Engineer: The site on this Tox-REase-5 domain-containing protein from Myxococcaceae mixes aromatic side chains, a strand with backbone available for pairing, and positively charged patches. A nanobody has to cover the greasy parts without burying polar groups unpartnered. Both chains are numbered sequentially, with no antibody scheme.

The target is: MLEAKGQGYARFFEGLDPKEWFRHSGAKGLVDQARRQSEKVRGLGFSIRWHVAEQQAADAIEKLLMRNRIKGIEVVCTPAL

The starting nanobody is: QVKLEESGGGSVQAGGSLRLSCAASGHTYSDYTMGWFRQVPGKEREGVARIYTVLEVIWYADSVRDRFTISQDNAKNTVYLQMNSLKLEDTAIYYCTLVKGFNFGDEDENGVWGQGTQVTVSS

Analyst: Every structure and binding effect here is a model's prediction, not an experimental finding. At the start, the binder's CDR2 pairs with the target's strand at His51 and lies against its Phe12, Phe22 and Trp50. CDR3 covers the target's helix around Gln33 and reaches its Trp50 and Lys40.

Engineer: What does Leu55Tyr+Phe104Tyr do to the binder?

Analyst: The modelled interface deteriorates sharply. Leu55 in CDR2 rests against target Phe12, and Phe104 in CDR3 against target Gln33 and Trp50. The variant has no reliable placement, so crowding or a buried hydroxyl is only a guess.

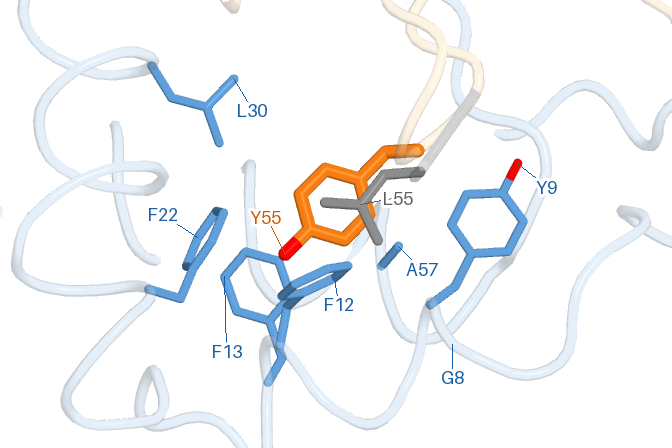
Leu55Tyr near target Phe12, Phe13 and Phe22, with the old side chain gray, the new one orange and target residues blue. Throughout, dashed lines are the polar contacts of just the one model drawn; the text counts only contacts that most of the models share.

Engineer: And Leu55Phe+Gly105Ser?

Analyst: It is far less likely to bind, by the model. Leu55's contact with target Phe12 and the backbone hydrogen bond from CDR3's Gly105 to target Gln33 give way to an uncertain pose. Both mutations add bulk, and either could be responsible.

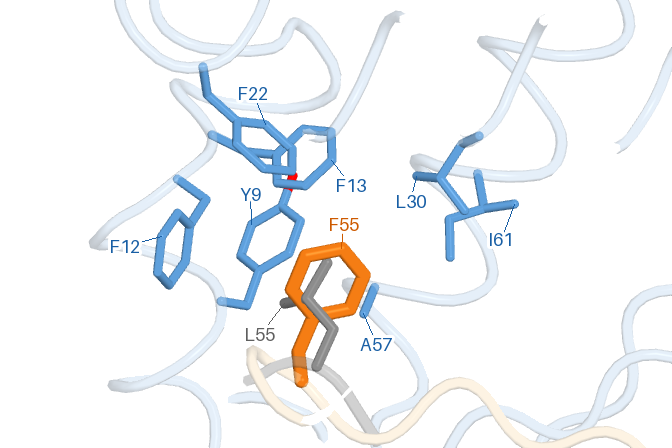
Leu55Phe near target Phe12, Phe13 and Phe22.

Engineer: How about Ile58Arg+Gly105Glu?

Analyst: The modelled interface improves greatly, and this becomes the working design. In CDR2, Arg58 keeps isoleucine's backbone pairing with target His51, adds contact with that residue, and hydrogen-bonds to the backbone of target Thr78. Glu105 keeps the bond to target Gln33, leans against it, and forms a salt bridge with target Lys40, which binder Asp106 gives up. Both long side chains seem to reach partners the originals cannot.

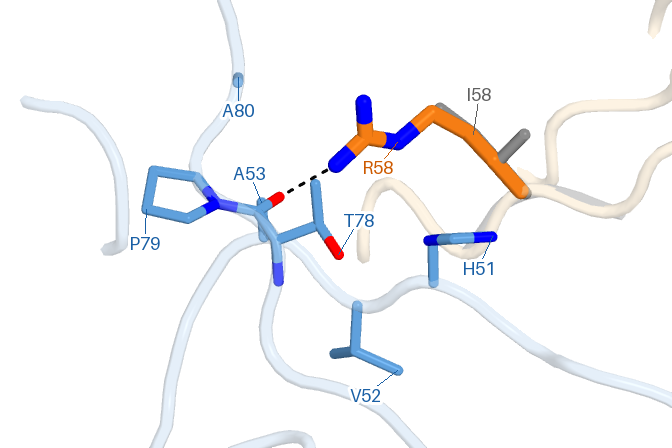
Ile58Arg near target His51 and Thr78.

Engineer: What happens with Phe102Arg+Phe104Leu?

Analyst: That is predicted to be severely damaging. CDR3's Phe102 covers target Gly29, Leu30, Gln33 and Trp50, with Phe104 sharing the last two. The model cannot place the variant with confidence; plausibly, this largely nonpolar patch suits rings better than a charge and a smaller side chain.

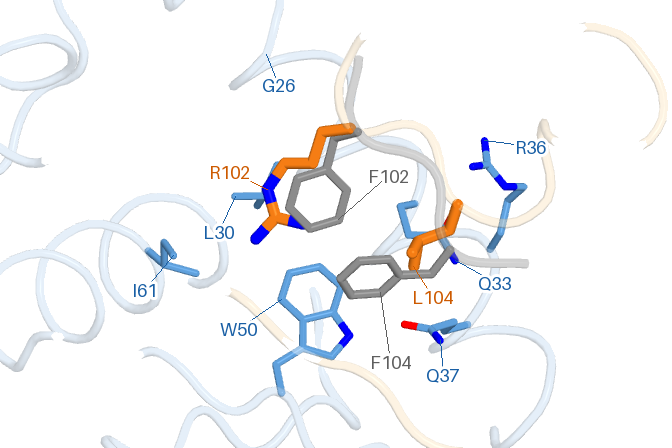
Phe102Arg+Phe104Leu laid onto the working design's pose, near target Leu30, Gln33 and Trp50.

Engineer: And Arg58His+Asp106Asn?

Analyst: By the model, it is less likely to bind. His58 retains the pairing and contact with target His51 but lacks arginine's bond to target Thr78, probably for want of reach. Position 106 in CDR3 has no lasting contact either way, though losing its charge might matter.

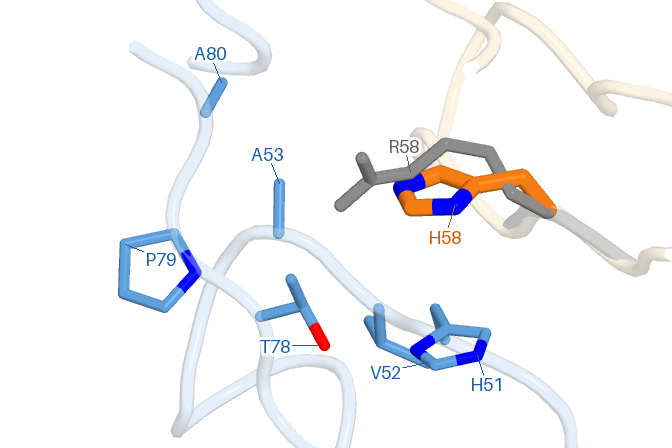
Arg58His near target His51 and Thr78.

Engineer: What about Phe102Met+Phe104Leu?

Analyst: The modelled interface deteriorates badly. Met102 keeps phenylalanine's other contacts but misses target Gly29, and Leu104 holds target Gln33 but loses Trp50. Binder Tyr52 moves from target Phe22 to Leu30, and binder Glu56 loses a backbone bond to target Ala53. Hydrophobicity alone seems insufficient; broad, flat rings may fit better.

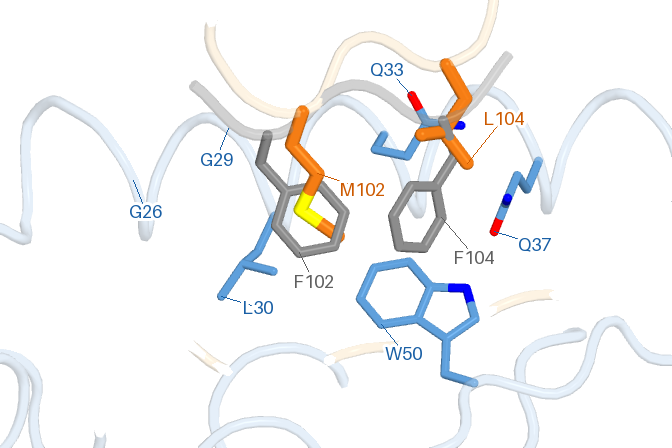
Phe102Met+Phe104Leu near target Gly29, Leu30, Gln33 and Trp50.

Engineer: How does Leu55Tyr+Arg58Asn fare?

Analyst: It is predicted to be highly damaging. In the working design, Leu55 nestles among target Phe12, Phe13 and Phe22, while Arg58 links target His51 and Thr78. No dependable pose emerges, so I cannot separate a larger residue at 55 from a shorter one at 58.

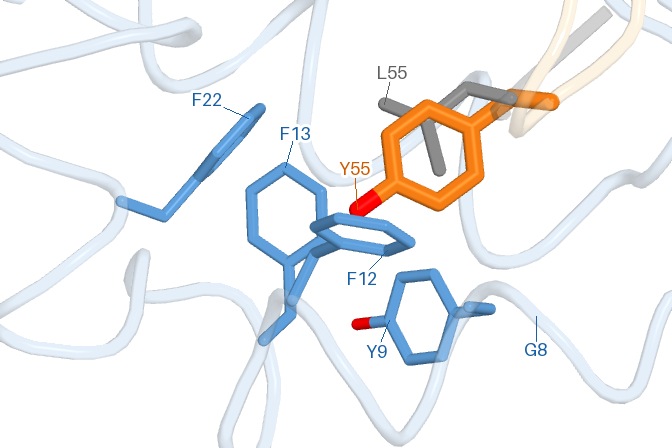
Leu55Tyr laid onto the working design's pose, near target Phe12, Phe13 and Phe22.

Engineer: And Arg58Glu+Asn103Asp?

Analyst: Binding becomes much less likely, by the model, and the pose is unresolved. Glutamate cannot donate a hydrogen bond as Arg58 does to target Thr78, which may contribute. CDR3's Asn103 only grazes target Gln33 and Arg36, leaving aspartate's effect unclear.

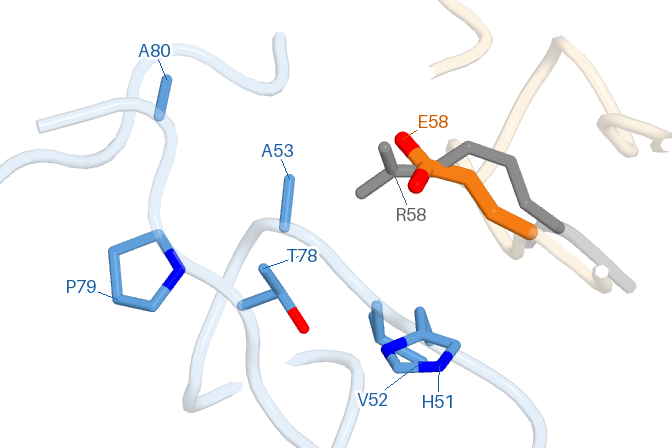
Arg58Glu near target His51 and Thr78.

Engineer: What comes of Tyr29Phe+Glu105Gly?

Analyst: A large deterioration in the modelled interface. Gly105 merely brushes target Gln33, without glutamate's hydrogen bond, close contact or salt bridge to target Lys40. Position 29 in CDR1 stays clear of the target with either ring, so Glu105 is the likelier loss, although an effect within the nanobody remains possible.

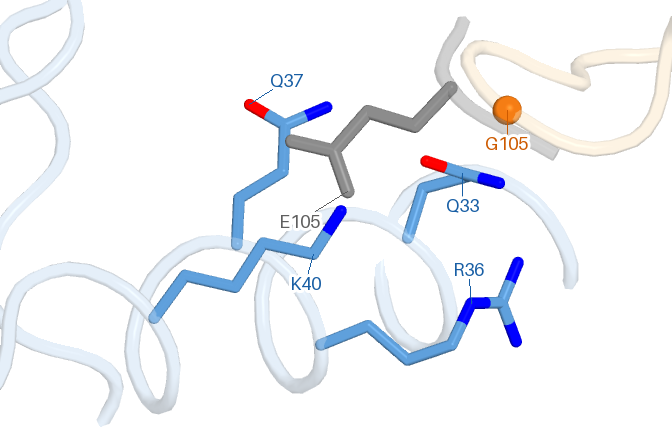
Glu105Gly near target Gln33 and Lys40.

Engineer: And Trp59Glu+Glu105Tyr?

Analyst: The pair is predicted to be very damaging, with no trustworthy pose. CDR2's Trp59 lies against target Trp50, and Glu105 pairs with target Lys40. Putting an acid beside the aromatic partner and a ring beside the basic one plausibly mismatches both.

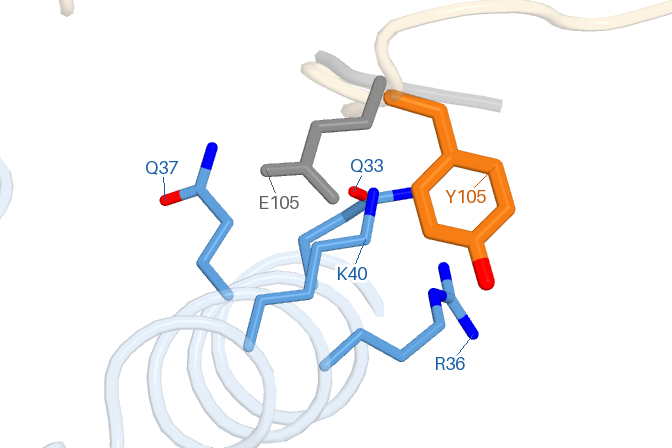
Glu105Tyr near target Gln33, Arg36 and Lys40.

Engineer: What about Arg58Val+Phe104Thr?

Analyst: This variant is far less likely to bind, by the model. Its placement is uncertain, but short, branched side chains would presumably lack both Arg58's reach to target Thr78 and Phe104's coverage of target Trp50.

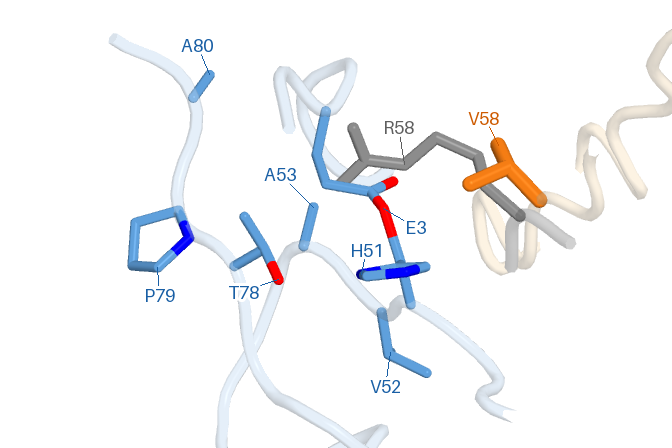
Arg58Val near target His51 and Thr78.

Engineer: How about Tyr52Phe+Arg58Ile?

Analyst: The modelled interface deteriorates. In CDR2, Phe52 meets target Phe22 just as tyrosine does. Ile58 keeps only the backbone pairing with target His51, and binder Glu56 loses its bond to target Ala53. That points toward arginine's extra contacts, without clearing the missing hydroxyl.

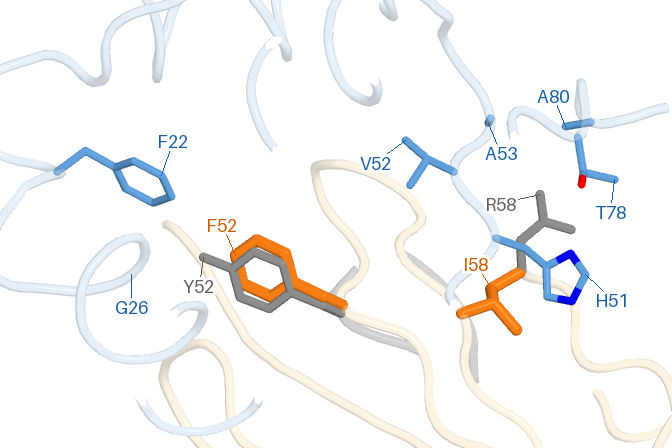
Tyr52Phe+Arg58Ile near target Phe22, His51 and Thr78.

Engineer: And Trp59Tyr+Asn103Ser?

Analyst: It is predicted to be advantageous and becomes the working design. Tyr59 keeps tryptophan's contact with target Trp50 and adds Ile48, so the smaller ring may sit better along the strand. Ser103 skims target Gln33, as asparagine does. However, binder Leu55 loses target Phe12 and Glu105 loses target Lys40, so the contacts only partly explain the gain.

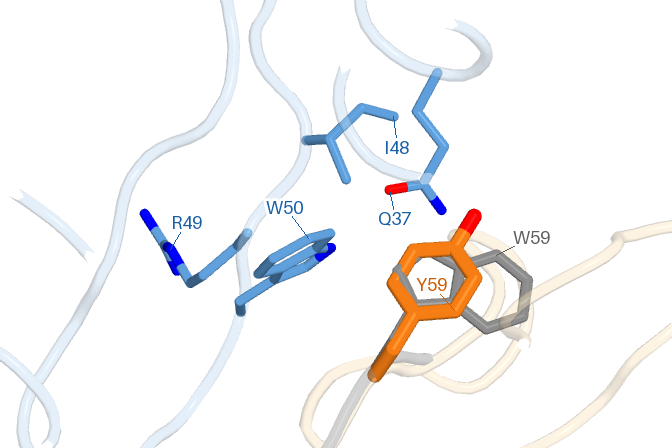
Trp59Tyr near target Ile48 and Trp50.

Engineer: What does Tyr52Asn+Tyr59Leu do?

Analyst: The modelled interface deteriorates greatly. Asn52 loses target Phe22, and Leu59 makes only glancing contact around target Ile48 and Trp50. Binder Leu55 and Glu56 also release target Phe13 and Ala53, respectively, although Glu105 regains target Lys40. The rings may help seat the whole of CDR2.

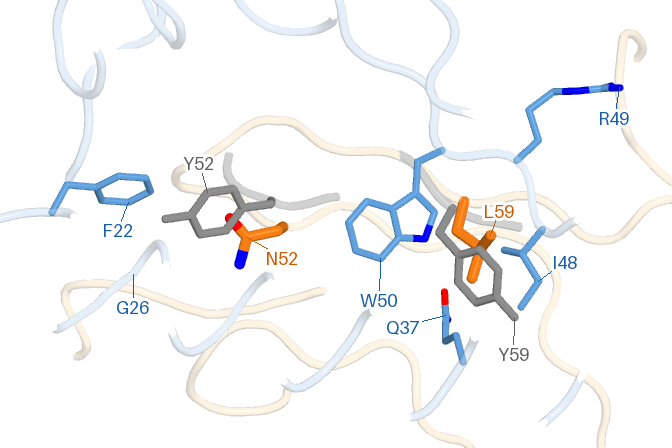
Tyr52Asn+Tyr59Leu near target Phe22, Ile48 and Trp50.

Engineer: And Leu55Phe+Phe102Glu?

Analyst: The model makes binding far less likely and settles on no firm pose. Leu55 sits against target Phe13 and Phe22, where a ring may be too bulky. Glu102 would bring a charge onto target Leu30 and Trp50 in place of phenylalanine, probably a costly burial.

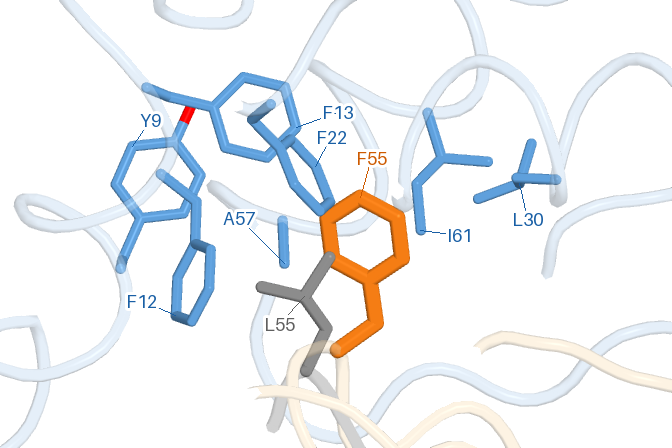
Leu55Phe laid onto the working design's pose, near target Phe12, Phe13 and Phe22.

Engineer: What about Leu55Tyr+Glu105Ser?

Analyst: It is predicted to be strongly damaging. The binder shifts: Tyr55 keeps target Phe13, trades Phe22 for Pro18 and Ala57, and takes over binder Glu56's backbone pairing with target Ala53. Ser105 bonds to target Gln33 through its backbone but lacks the salt bridge Glu105 now makes with target Arg36. Binder Phe104 loses its packing against target Gln33, while framework Thr69 meets target Leu81. The new contacts may reflect displacement more than fit.

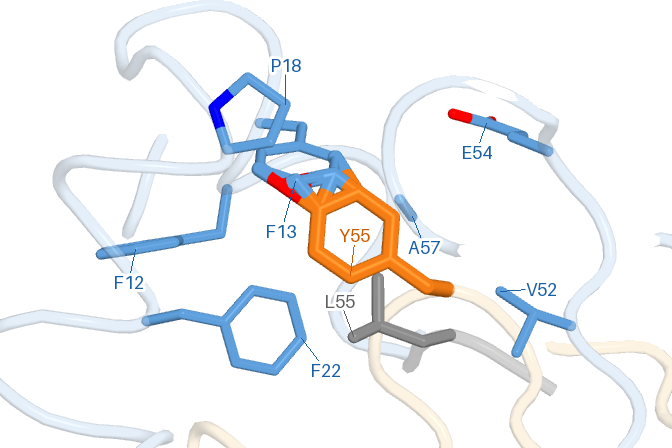
Leu55Tyr near target Phe13, Pro18, Phe22 and Ala57.

Engineer: How does Ser30Asp+Glu56Asp fare?

Analyst: It is more likely to bind, by the model, and is carried forward as the working design. CDR1's Ser30 only brushes target Phe12 and Trp21, whereas Asp30 rests against target Arg11 and Trp21, with a salt bridge and a backbone hydrogen bond to Arg11. Asp56 preserves glutamate's pairing and contact with target Ala53. The new charge pair is the likelier cause, though it is not isolated.

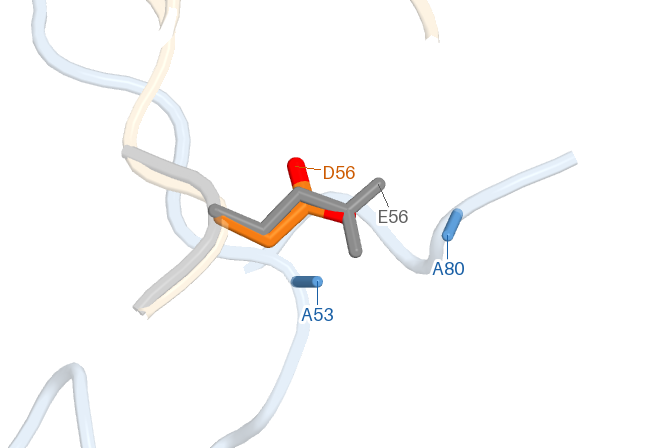
Glu56Asp near target Ala53 and Ala80.

Engineer: And Asp30Glu+Phe104Glu?

Analyst: The modelled interface deteriorates steeply. Glu30 holds neither target Arg11 nor Trp21, Glu104 holds neither target Gln33 nor Trp50, and binder Tyr59 loses target Ile48. Aspartate's length may matter, but replacing the ring at 104 with a charge could itself unsettle the interface.

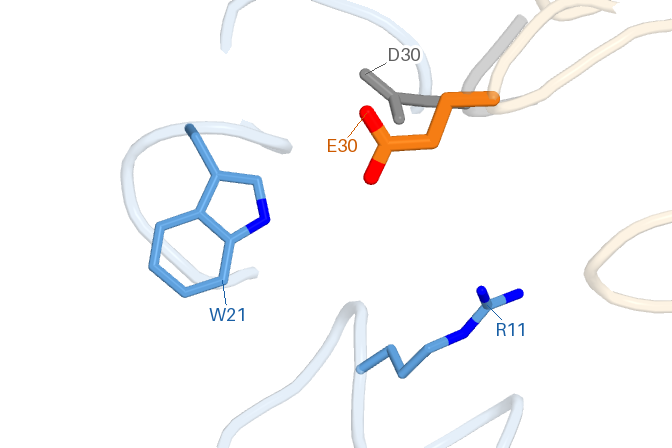
Asp30Glu near target Arg11 and Trp21.

Engineer: Which design comes out best overall?

Analyst: The one carrying Ser30Asp+Glu56Asp+Ile58Arg+Trp59Tyr+Asn103Ser+Gly105Glu. It has a confidently modelled interface and is predicted to be far more likely to bind than the start.

Its sequence is: QVKLEESGGGSVQAGGSLRLSCAASGHTYDDYTMGWFRQVPGKEREGVARIYTVLDVRYYADSVRDRFTISQDNAKNTVYLQMNSLKLEDTAIYYCTLVKGFSFEDEDENGVWGQGTQVTVSS

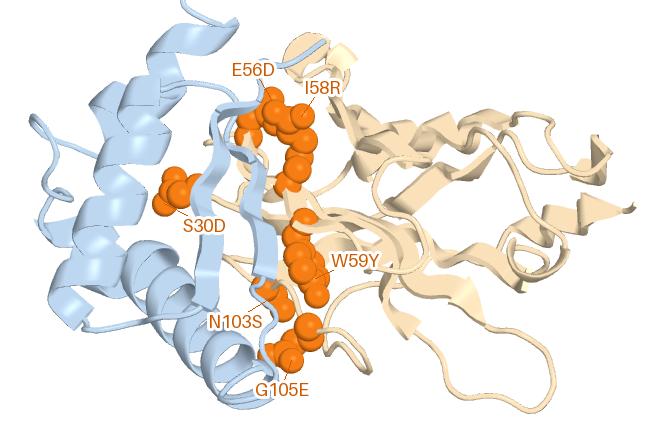
The final complex, with the target pale blue, the binder pale orange and side chains that differ from the start as orange spheres.

Engineer: So what does this target want from a binder?

Analyst: The predictions favor an aromatic core: binder Phe102 and Phe104 over target Gln33 and Trp50, Tyr59 against target Ile48 and Trp50, and Tyr52 against target Phe22. Leucine suits binder position 55, beside the target's phenylalanines. Binder residues 56 and 58 pair their backbones with target Ala53 and His51, and arginine at 58 supplies a long hydrogen-bond donor for target Thr78. Around the rim, acids meet bases: binder Asp30, Glu105 and Asp106 pair with target Arg11, Arg36 and Lys40, respectively, although the CDR3 partners vary between designs.

The predictions argue against rings at binder position 55, shorter or acidic residues at 58, losing the acid at 105, and charged or nonaromatic replacements in the core. Because the mutations come in pairs, these preferences are inferences, firmest where they recur with different partners.